# Side-chain swaps in a minibinder against a DUF2170 protein

The surface that the binder covers on its target, a DUF2170 domain-containing protein from Gammaproteobacteria, is built from strands, loops and parts of helices. It is rich in acidic side chains, with hydrophobic residues set among them.

Target sequence: MSLNELAFKLNAHLTDEGTSFDAVLSEEGVLEVICSNNEEFPINIVKTETQLLAITPLFSVAEVQVDKLNELNEELLFISPAIPLSSVGRQGETYILFGAMALNTAFENIVHELEVQAENTVDVLQVVEPLLV

Starting binder, a minibinder of 65 residues: QRRRFDPLTPEEKEVFSPLRKAIRAAVYAGDVALAERIVREYKEAGGSPLVELRLRRVLAYYAGR

Co-folded model of the target and the binder:
Amino acid sequence: MSLNELAFKLNAHLTDEGTSFDAVLSEEGVLEVICSNNEEFPINIVKTETQLLAITPLFSVAEVQVDKLNELNEELLFISPAIPLSSVGRQGETYILFGAMALNTAFENIVHELEVQAENTVDVLQVVEPLLV
Amino acid sequence: QRRRFDPLTPEEKEVFSPLRKAIRAAVYAGDVALAERIVREYKEAGGSPLVELRLRRVLAYYAGR
Repeated sequence: MSLNELAFKLNAHLTDEGTSFDAVLSEEGVLEVICSNNEEFPINIVKTETQLLAITPLFSVAEVQVDKLNELNEELLFISPAIPLSSVGRQGETYILFGAMALNTAFENIVHELEVQAENTVDVLQVVEPLLV
Repeated sequence: QRRRFDPLTPEEKEVFSPLRKAIRAAVYAGDVALAERIVREYKEAGGSPLVELRLRRVLAYYAGR
């Protein structure tokens, strides 16, 4: 399924939990999705040669208290395996939550990933907030 | 006392959602000054400090992208 087709299906979809989606595909091939269960943190979907990758930017290194970076990294490593369907990572200086999916992942499973990732974002941010400026 | 990432109330979400959309639309149209004005006018009208904080994150996200 192309990202264009995925955008169309997401914009028309309502989950059993009442989650809706606002999806916009950029010219650079990034599908930005706003999930109604967490409108504050967009999820960016990119299609690589091997996977669909759903990425939520969380915060930057600059937002971490100056002496707390090592503690933050350790905490994130501890909690990452306990986060359902999402993992914590870093792209450059931006900490992210992400989900990696096979290219042939069914639409219903993509929807589930997005809905869960949006929920996980709040949980992760609440855990690490004491370490941010 | 409310923490920075505590969930917005339903009333706050009703205010946040349209302003968030307006900020995105302004930046996509190339009008960052309008996006900045949206946040400033919300603050000057006596808006919720938590909603203002969240709107500033949205502004920084789109203006820095």

The binder's N-terminal loop lies against the target's Phe41 and its C-terminal stretch from Leu125 to Val133. Binder helix 1 runs past target Asp22, Val24, Glu32, Ile34, Glu39 and Glu40, while helix 3 meets Glu32, Glu40, Pro42, Asn44 and Glu63.

All structures and binding outcomes here are computed, and no affinity measurement supports them. Each candidate carries one swap and is compared with the baseline, the best design up to that point.

## Y62H

The predicted effect of Y62H on binding is negative. In the baseline, Tyr62 of binder helix 3 rests against Glu32 on a target strand and hydrogen-bonds to it. The histidine candidate cannot be placed on the target with confidence, so its contacts are unknown. Histidine can donate a hydrogen bond, but it may be too short to reach the same carboxylate.

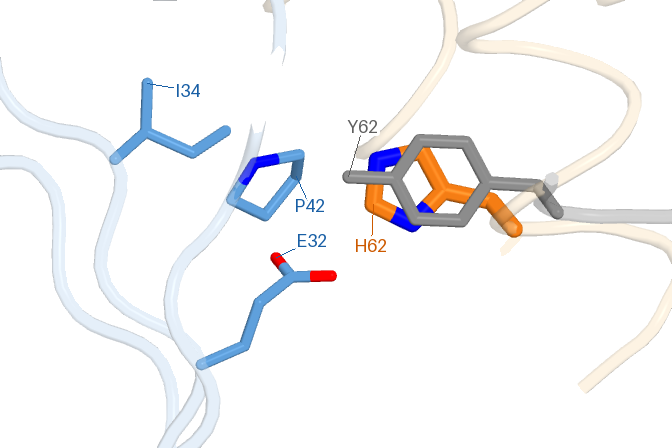
Y62H is shown near target Glu32, Ile34 and Pro42, with the old side chain gray, the new one orange and target residues blue. Only one of the repeated predictions is pictured each time, with dashes for its possible hydrogen bonds; only those that persist from model to model count as bonds in the text.

## R57A

Binding to the target under R57A is predicted to be impaired. Arg57, in binder helix 3, forms a salt bridge with target Glu63 and a hydrogen bond to the backbone of target Leu58. Alanine can do neither, which may be why the model settles on no reliable arrangement of the complex.

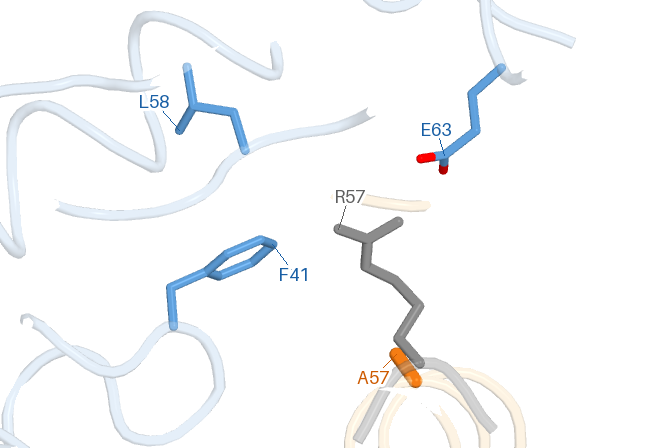
The R57A site is shown with target Phe41, Leu58 and Glu63.

## R20Y

As a result of R20Y, predicted affinity decreases. Arg20 of binder helix 1 lies against target Ile34 and Glu39. Tyrosine keeps both contacts and adds a hydrogen bond to the Glu39 backbone, so the contacts alone do not explain the decline. One possibility is that a positive charge beside this acidic loop is worth more than the added bond.

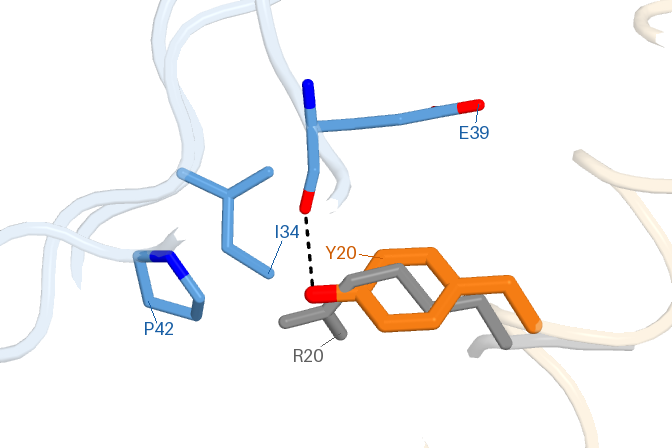
R20Y appears alongside target Ile34, Glu39 and Pro42.

## F16H

The computed effect of F16H on binding is negative. Phe16, in binder helix 1, packs against Glu39 and Glu40 of a target loop. With histidine, the binder's position becomes uncertain. Glutamate has a nonpolar stem beneath its charged tip, and a phenyl ring may cover such stems better than the smaller, more polar imidazole.

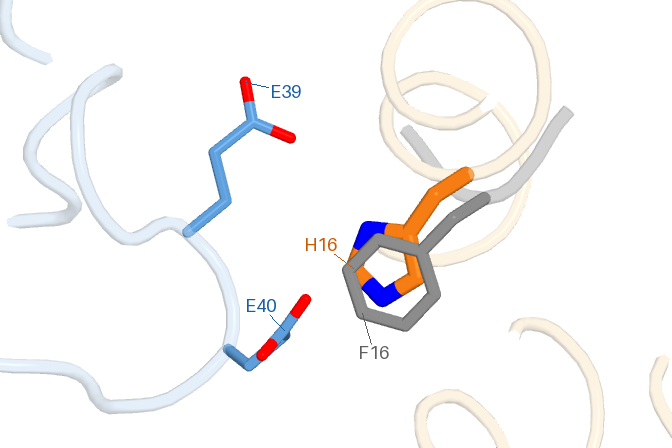
This view of F16H includes target Glu39 and Glu40.

## R57M

Binding under R57M is expected to be impaired. Methionine at binder position 57 reaches target Phe41, but gives up arginine's links to Glu63 and the Leu58 backbone. Together with the alanine result, this suggests that the site needs the charged, hydrogen-bonding tip and that a long nonpolar chain is no substitute.

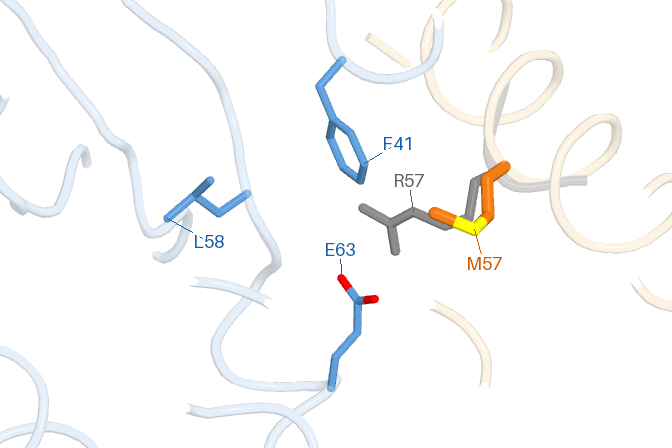
R57M is drawn with target Phe41, Leu58 and Glu63.

## F5Y

With F5Y, predicted affinity holds, and the baseline is unchanged. Phe5, in the binder's N-terminal loop, sits among target Phe41, Leu125, Glu129 and Leu132. Tyrosine keeps these contacts except for Leu132, and its backbone hydrogen-bonds to target Gln126. Nearby, binder Arg3 loses its salt bridge to Glu129. Gains and losses seem to cancel, with either ring fitting this largely hydrophobic patch.

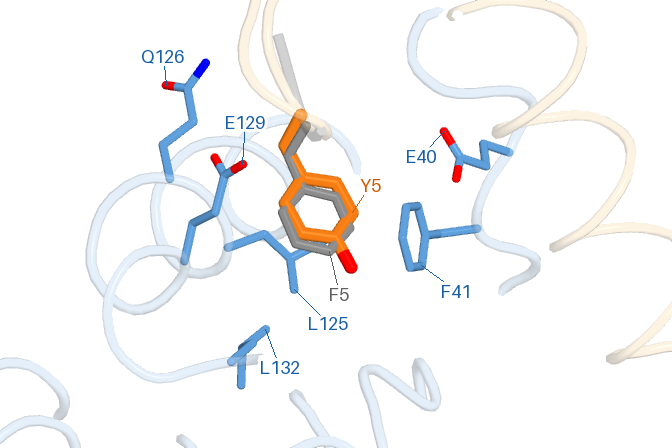
F5Y is shown among target Glu40, Phe41, Leu125, Gln126, Glu129 and Leu132.

## R3Y

The modelled effect of R3Y on binding is negative. Arg3, in the same binder loop, lies along target Glu129, pairs with its charge and hydrogen-bonds to the Gln126 backbone. Tyrosine retains only the packing on Glu129. The missing polar interactions are a likely cause, although the F5Y candidate sheds the salt bridge at no net cost.

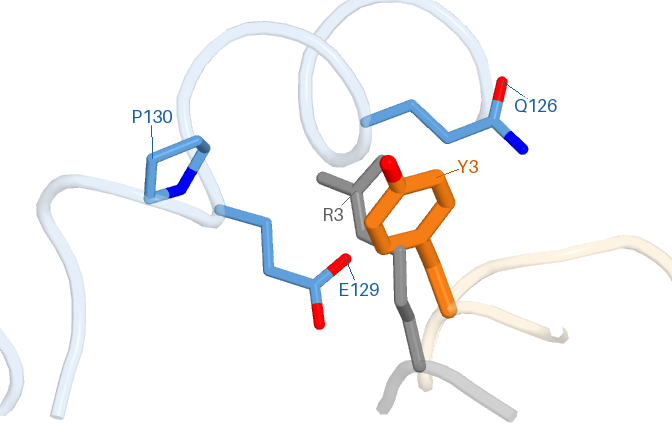
R3Y appears with target Gln126, Glu129 and Pro130.

## V58A

Binding under V58A is predicted to be preserved, and the baseline keeps its valine. Neither side chain at this position in binder helix 3 touches the target consistently. Elsewhere, binder Arg20 stops packing against target Glu39 and binder Tyr28 loses its hydrogen bond to target Glu32, apparently with little consequence.

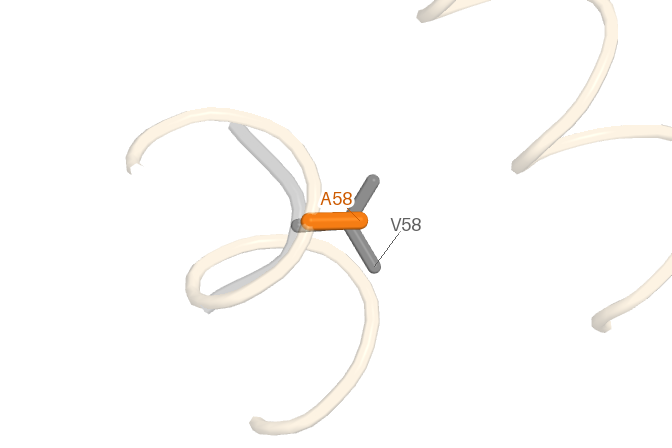
The V58A site is shown, with no target residue near enough to draw.

## L8N

After L8N, computed affinity holds, so the swap is not adopted. Position 8 lies in the binder's N-terminal loop and makes no lasting target contact as either leucine or asparagine. Its neighbours adjust: binder Pro7 now rests on target Val122, and Arg3 gains packing on Gln126 while losing its salt bridge to Glu129. The loop appears to have several comparable ways of lying on this helix.

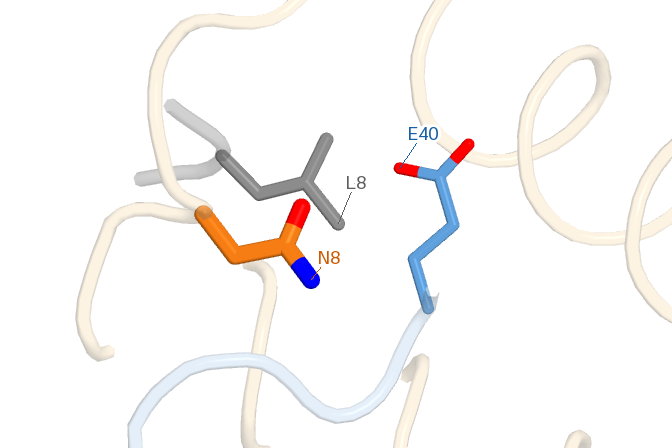
L8N is drawn with target Glu40.

## Y61L

The predicted effect of Y61L on binding is negative. Tyr61 of binder helix 3 packs on target Pro42 and hydrogen-bonds to Asn44. The leucine candidate yields no trustworthy model of the complex. Aromatic rings stack well on proline, and leucine lacks both the ring and the hydroxyl, so either loss could be responsible.

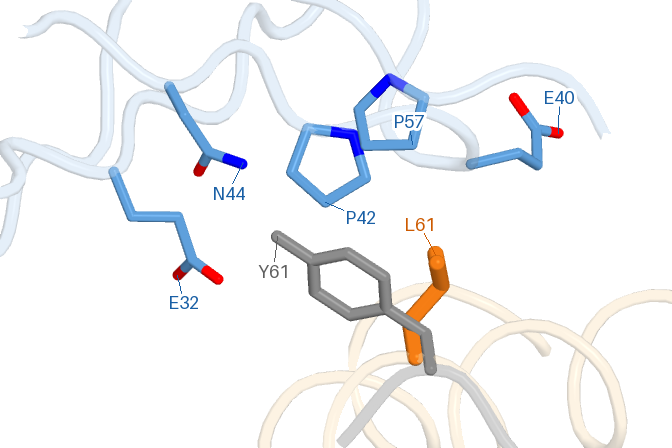
Y61L is shown among target Glu32, Glu40, Pro42, Asn44 and Pro57.

## V15A

Binding under V15A is predicted to be improved, and this candidate becomes the baseline. Position 15, in binder helix 1, has no persistent contact with the target before or after the swap. The change at the interface comes at binder Phe5, whose backbone gains a hydrogen bond to target Gln126. Alanine favors helices more than valine does and may steady the binder, but that explanation is an inference.

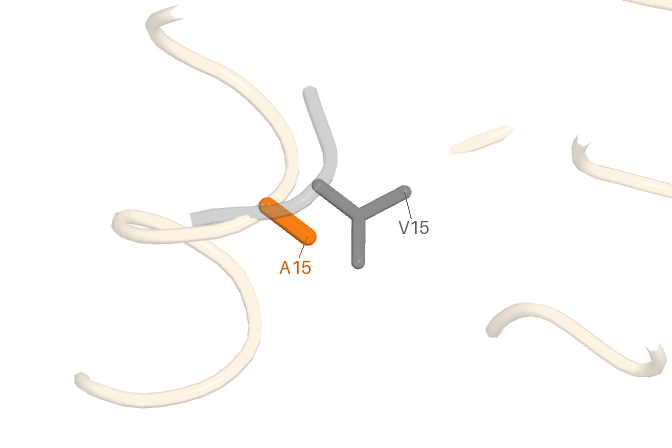
The V15A site is shown, with no target residue close enough to include.

## Y62F

As a result of Y62F, predicted affinity decreases sharply. Phenylalanine keeps the ring of binder Tyr62 and removes only the hydroxyl that bonds to target Glu32, yet the binder can no longer be positioned with any assurance. Since histidine also fares poorly, the site seems to need a hydrogen-bond donor held at the full reach of tyrosine.

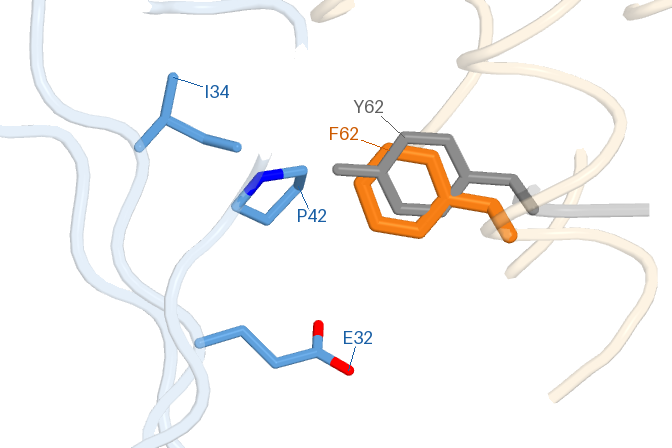
Y62F appears beside target Glu32, Ile34 and Pro42.

## D6N

The computed effect of D6N on binding is negative. Asp6, in the binder's N-terminal loop, only grazes target Gln126, and asparagine does the same. The contacts offer no explanation. Removing a negative charge from the binder is evidently not always helpful, even against an acidic surface.

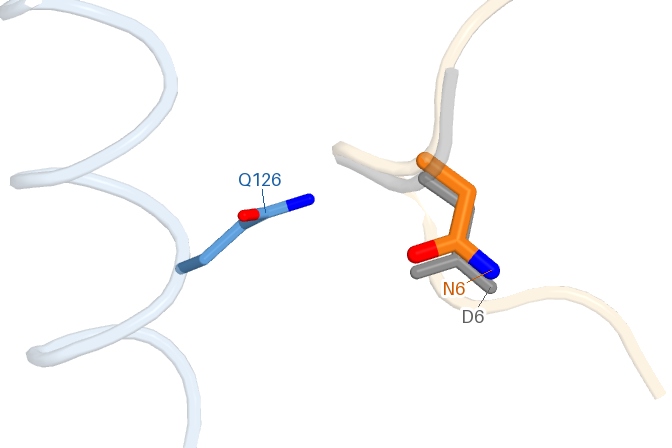
D6N is shown with target Gln126.

## R54K

Binding under R54K is predicted to be greatly improved, and the swap joins V15A in the baseline. Arg54 of binder helix 3 packs on target Glu40 and forms a salt bridge with it, and lysine does both as well. Elsewhere, binder Arg4 loses a backbone hydrogen bond to target Glu129. These contacts do not account for so large a gain, though the slimmer lysine may fit more easily against Glu40.

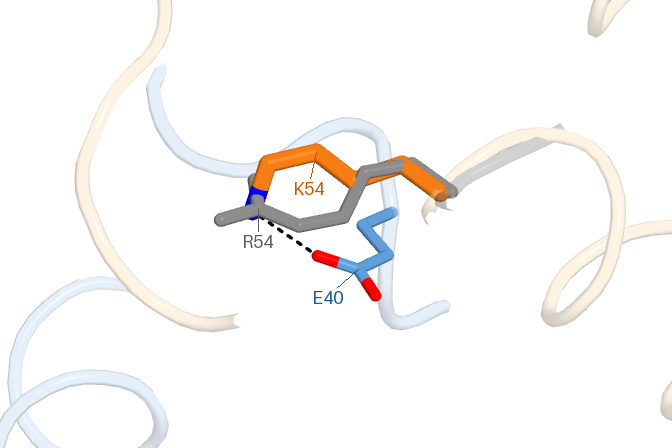
R54K is drawn next to target Glu40.

## Y61L on the V15A and R54K baseline

As a result of Y61L in this setting, predicted affinity decreases steeply. Binder Tyr61 here packs on target Pro42 and Pro57 and hydrogen-bonds to Asn44, whereas leucine keeps only Pro42. In binder helix 1, Lys13 and Arg20 lose hydrogen bonds to the backbones of target Ser36 and Glu39, respectively, although Arg20 gains a salt bridge with Glu39. Both leucine candidates suggest that tyrosine's breadth and polar tip help seat the binder.

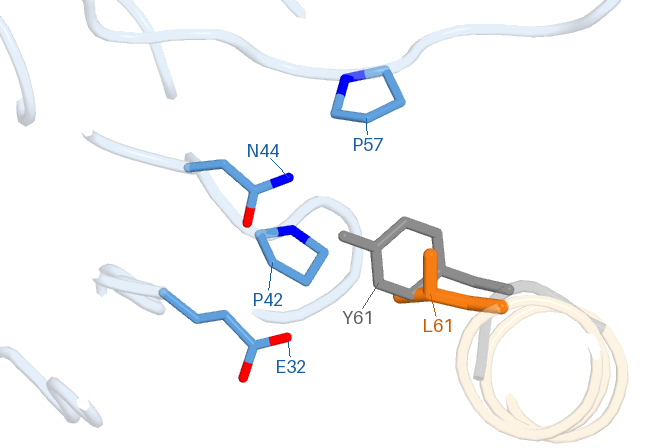
Y61L is shown with target Glu32, Pro42, Asn44 and Pro57.

## G64S

The modelled effect of G64S on binding is positive, and the swap is carried into the baseline. Neither glycine nor serine, near the end of binder helix 3, holds a contact with the target. The gains appear in helix 1, where Lys21 packs on target Asp22 and forms a salt bridge with Glu39, and Arg24 hydrogen-bonds to the Asp22 backbone. Replacing a flexible glycine may firm up the fold and so improve the fit at a distance.

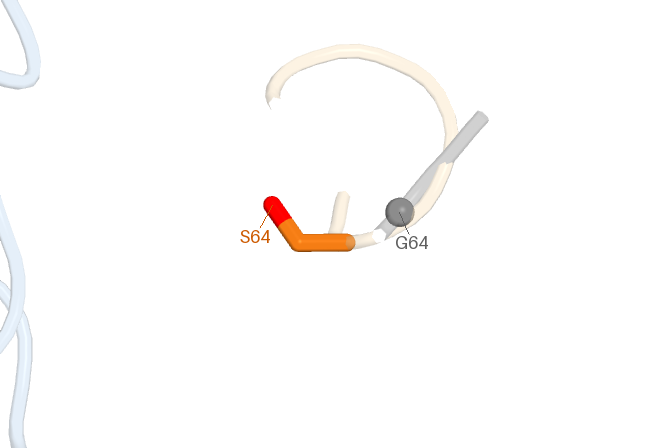
The G64S site is shown, with no target residue within drawing range.

## S17E

Binding under S17E is predicted to be severely impaired. Ser17 of binder helix 1 hydrogen-bonds to target Glu39. Glutamate packs against Glu39 instead, bringing like charges together, and their repulsion probably disturbs the interface. Binder Phe5 loses its backbone bond to Gln126, Arg20 its bond to the Glu39 backbone, and Lys21 its packing on Asp22. A new salt bridge from Arg20 to target Asp22 does not compensate.

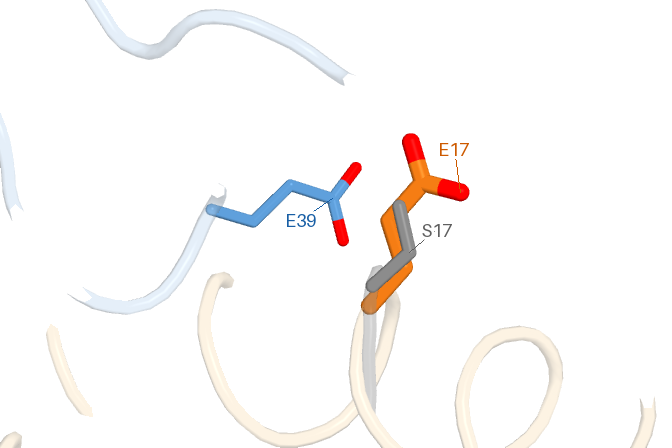
S17E appears beside target Glu39.

## The resulting design

The best design carries V15A, R54K and G64S. It is predicted to bind far better than the starting binder, and its interface is modelled with confidence. Of these swaps, only R54K changes a side chain in steady contact with the target.

Final sequence: QRRRFDPLTPEEKEAFSPLRKAIRAAVYAGDVALAERIVREYKEAGGSPLVELKLRRVLAYYASR

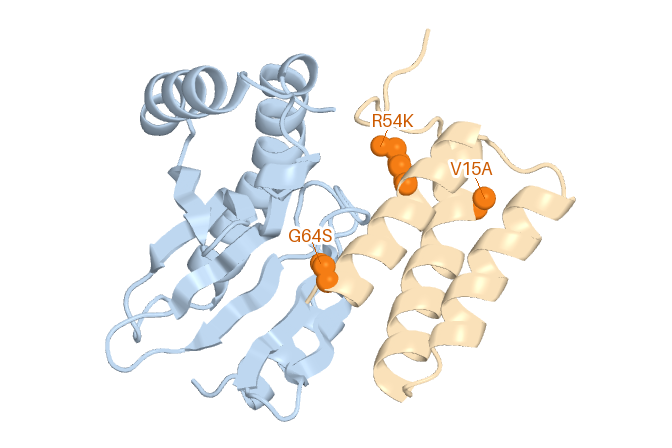
The whole final complex is shown with the target pale blue, the binder pale orange and the side chains that differ from the start as orange spheres.

## What this target asks of a binder

The predictions favor tyrosines at binder positions 61 and 62, the first covering target Pro42 and Pro57 while bonding to Asn44, the second bonding to Glu32. They also favor phenylalanine at 16, against Glu39 and Glu40, and either phenylalanine or tyrosine at 5, on the patch around Phe41 and Leu125.

Around these rings, the models prefer positive side chains facing the target's acids: arginine at 57 for Glu63, arginine at 20 near Glu39, arginine at 3 along Glu129, and lysine over arginine at 54 for Glu40. Serine at 17 supplies a small hydrogen-bond donor for Glu39. Binder Arg4, Lys13, Lys21, Arg24 and Tyr28 also contribute modelled contacts, but no swap tests them. At the margins of the interface or away from it, aspartate at 6, alanine at 15 and serine at 64 are preferred.

The predictions argue against placing an acid beside Glu39, trading the arginines at 3, 20 or 57 for neutral residues, and stripping the tyrosines at 61 and 62 of their reach or their hydroxyls.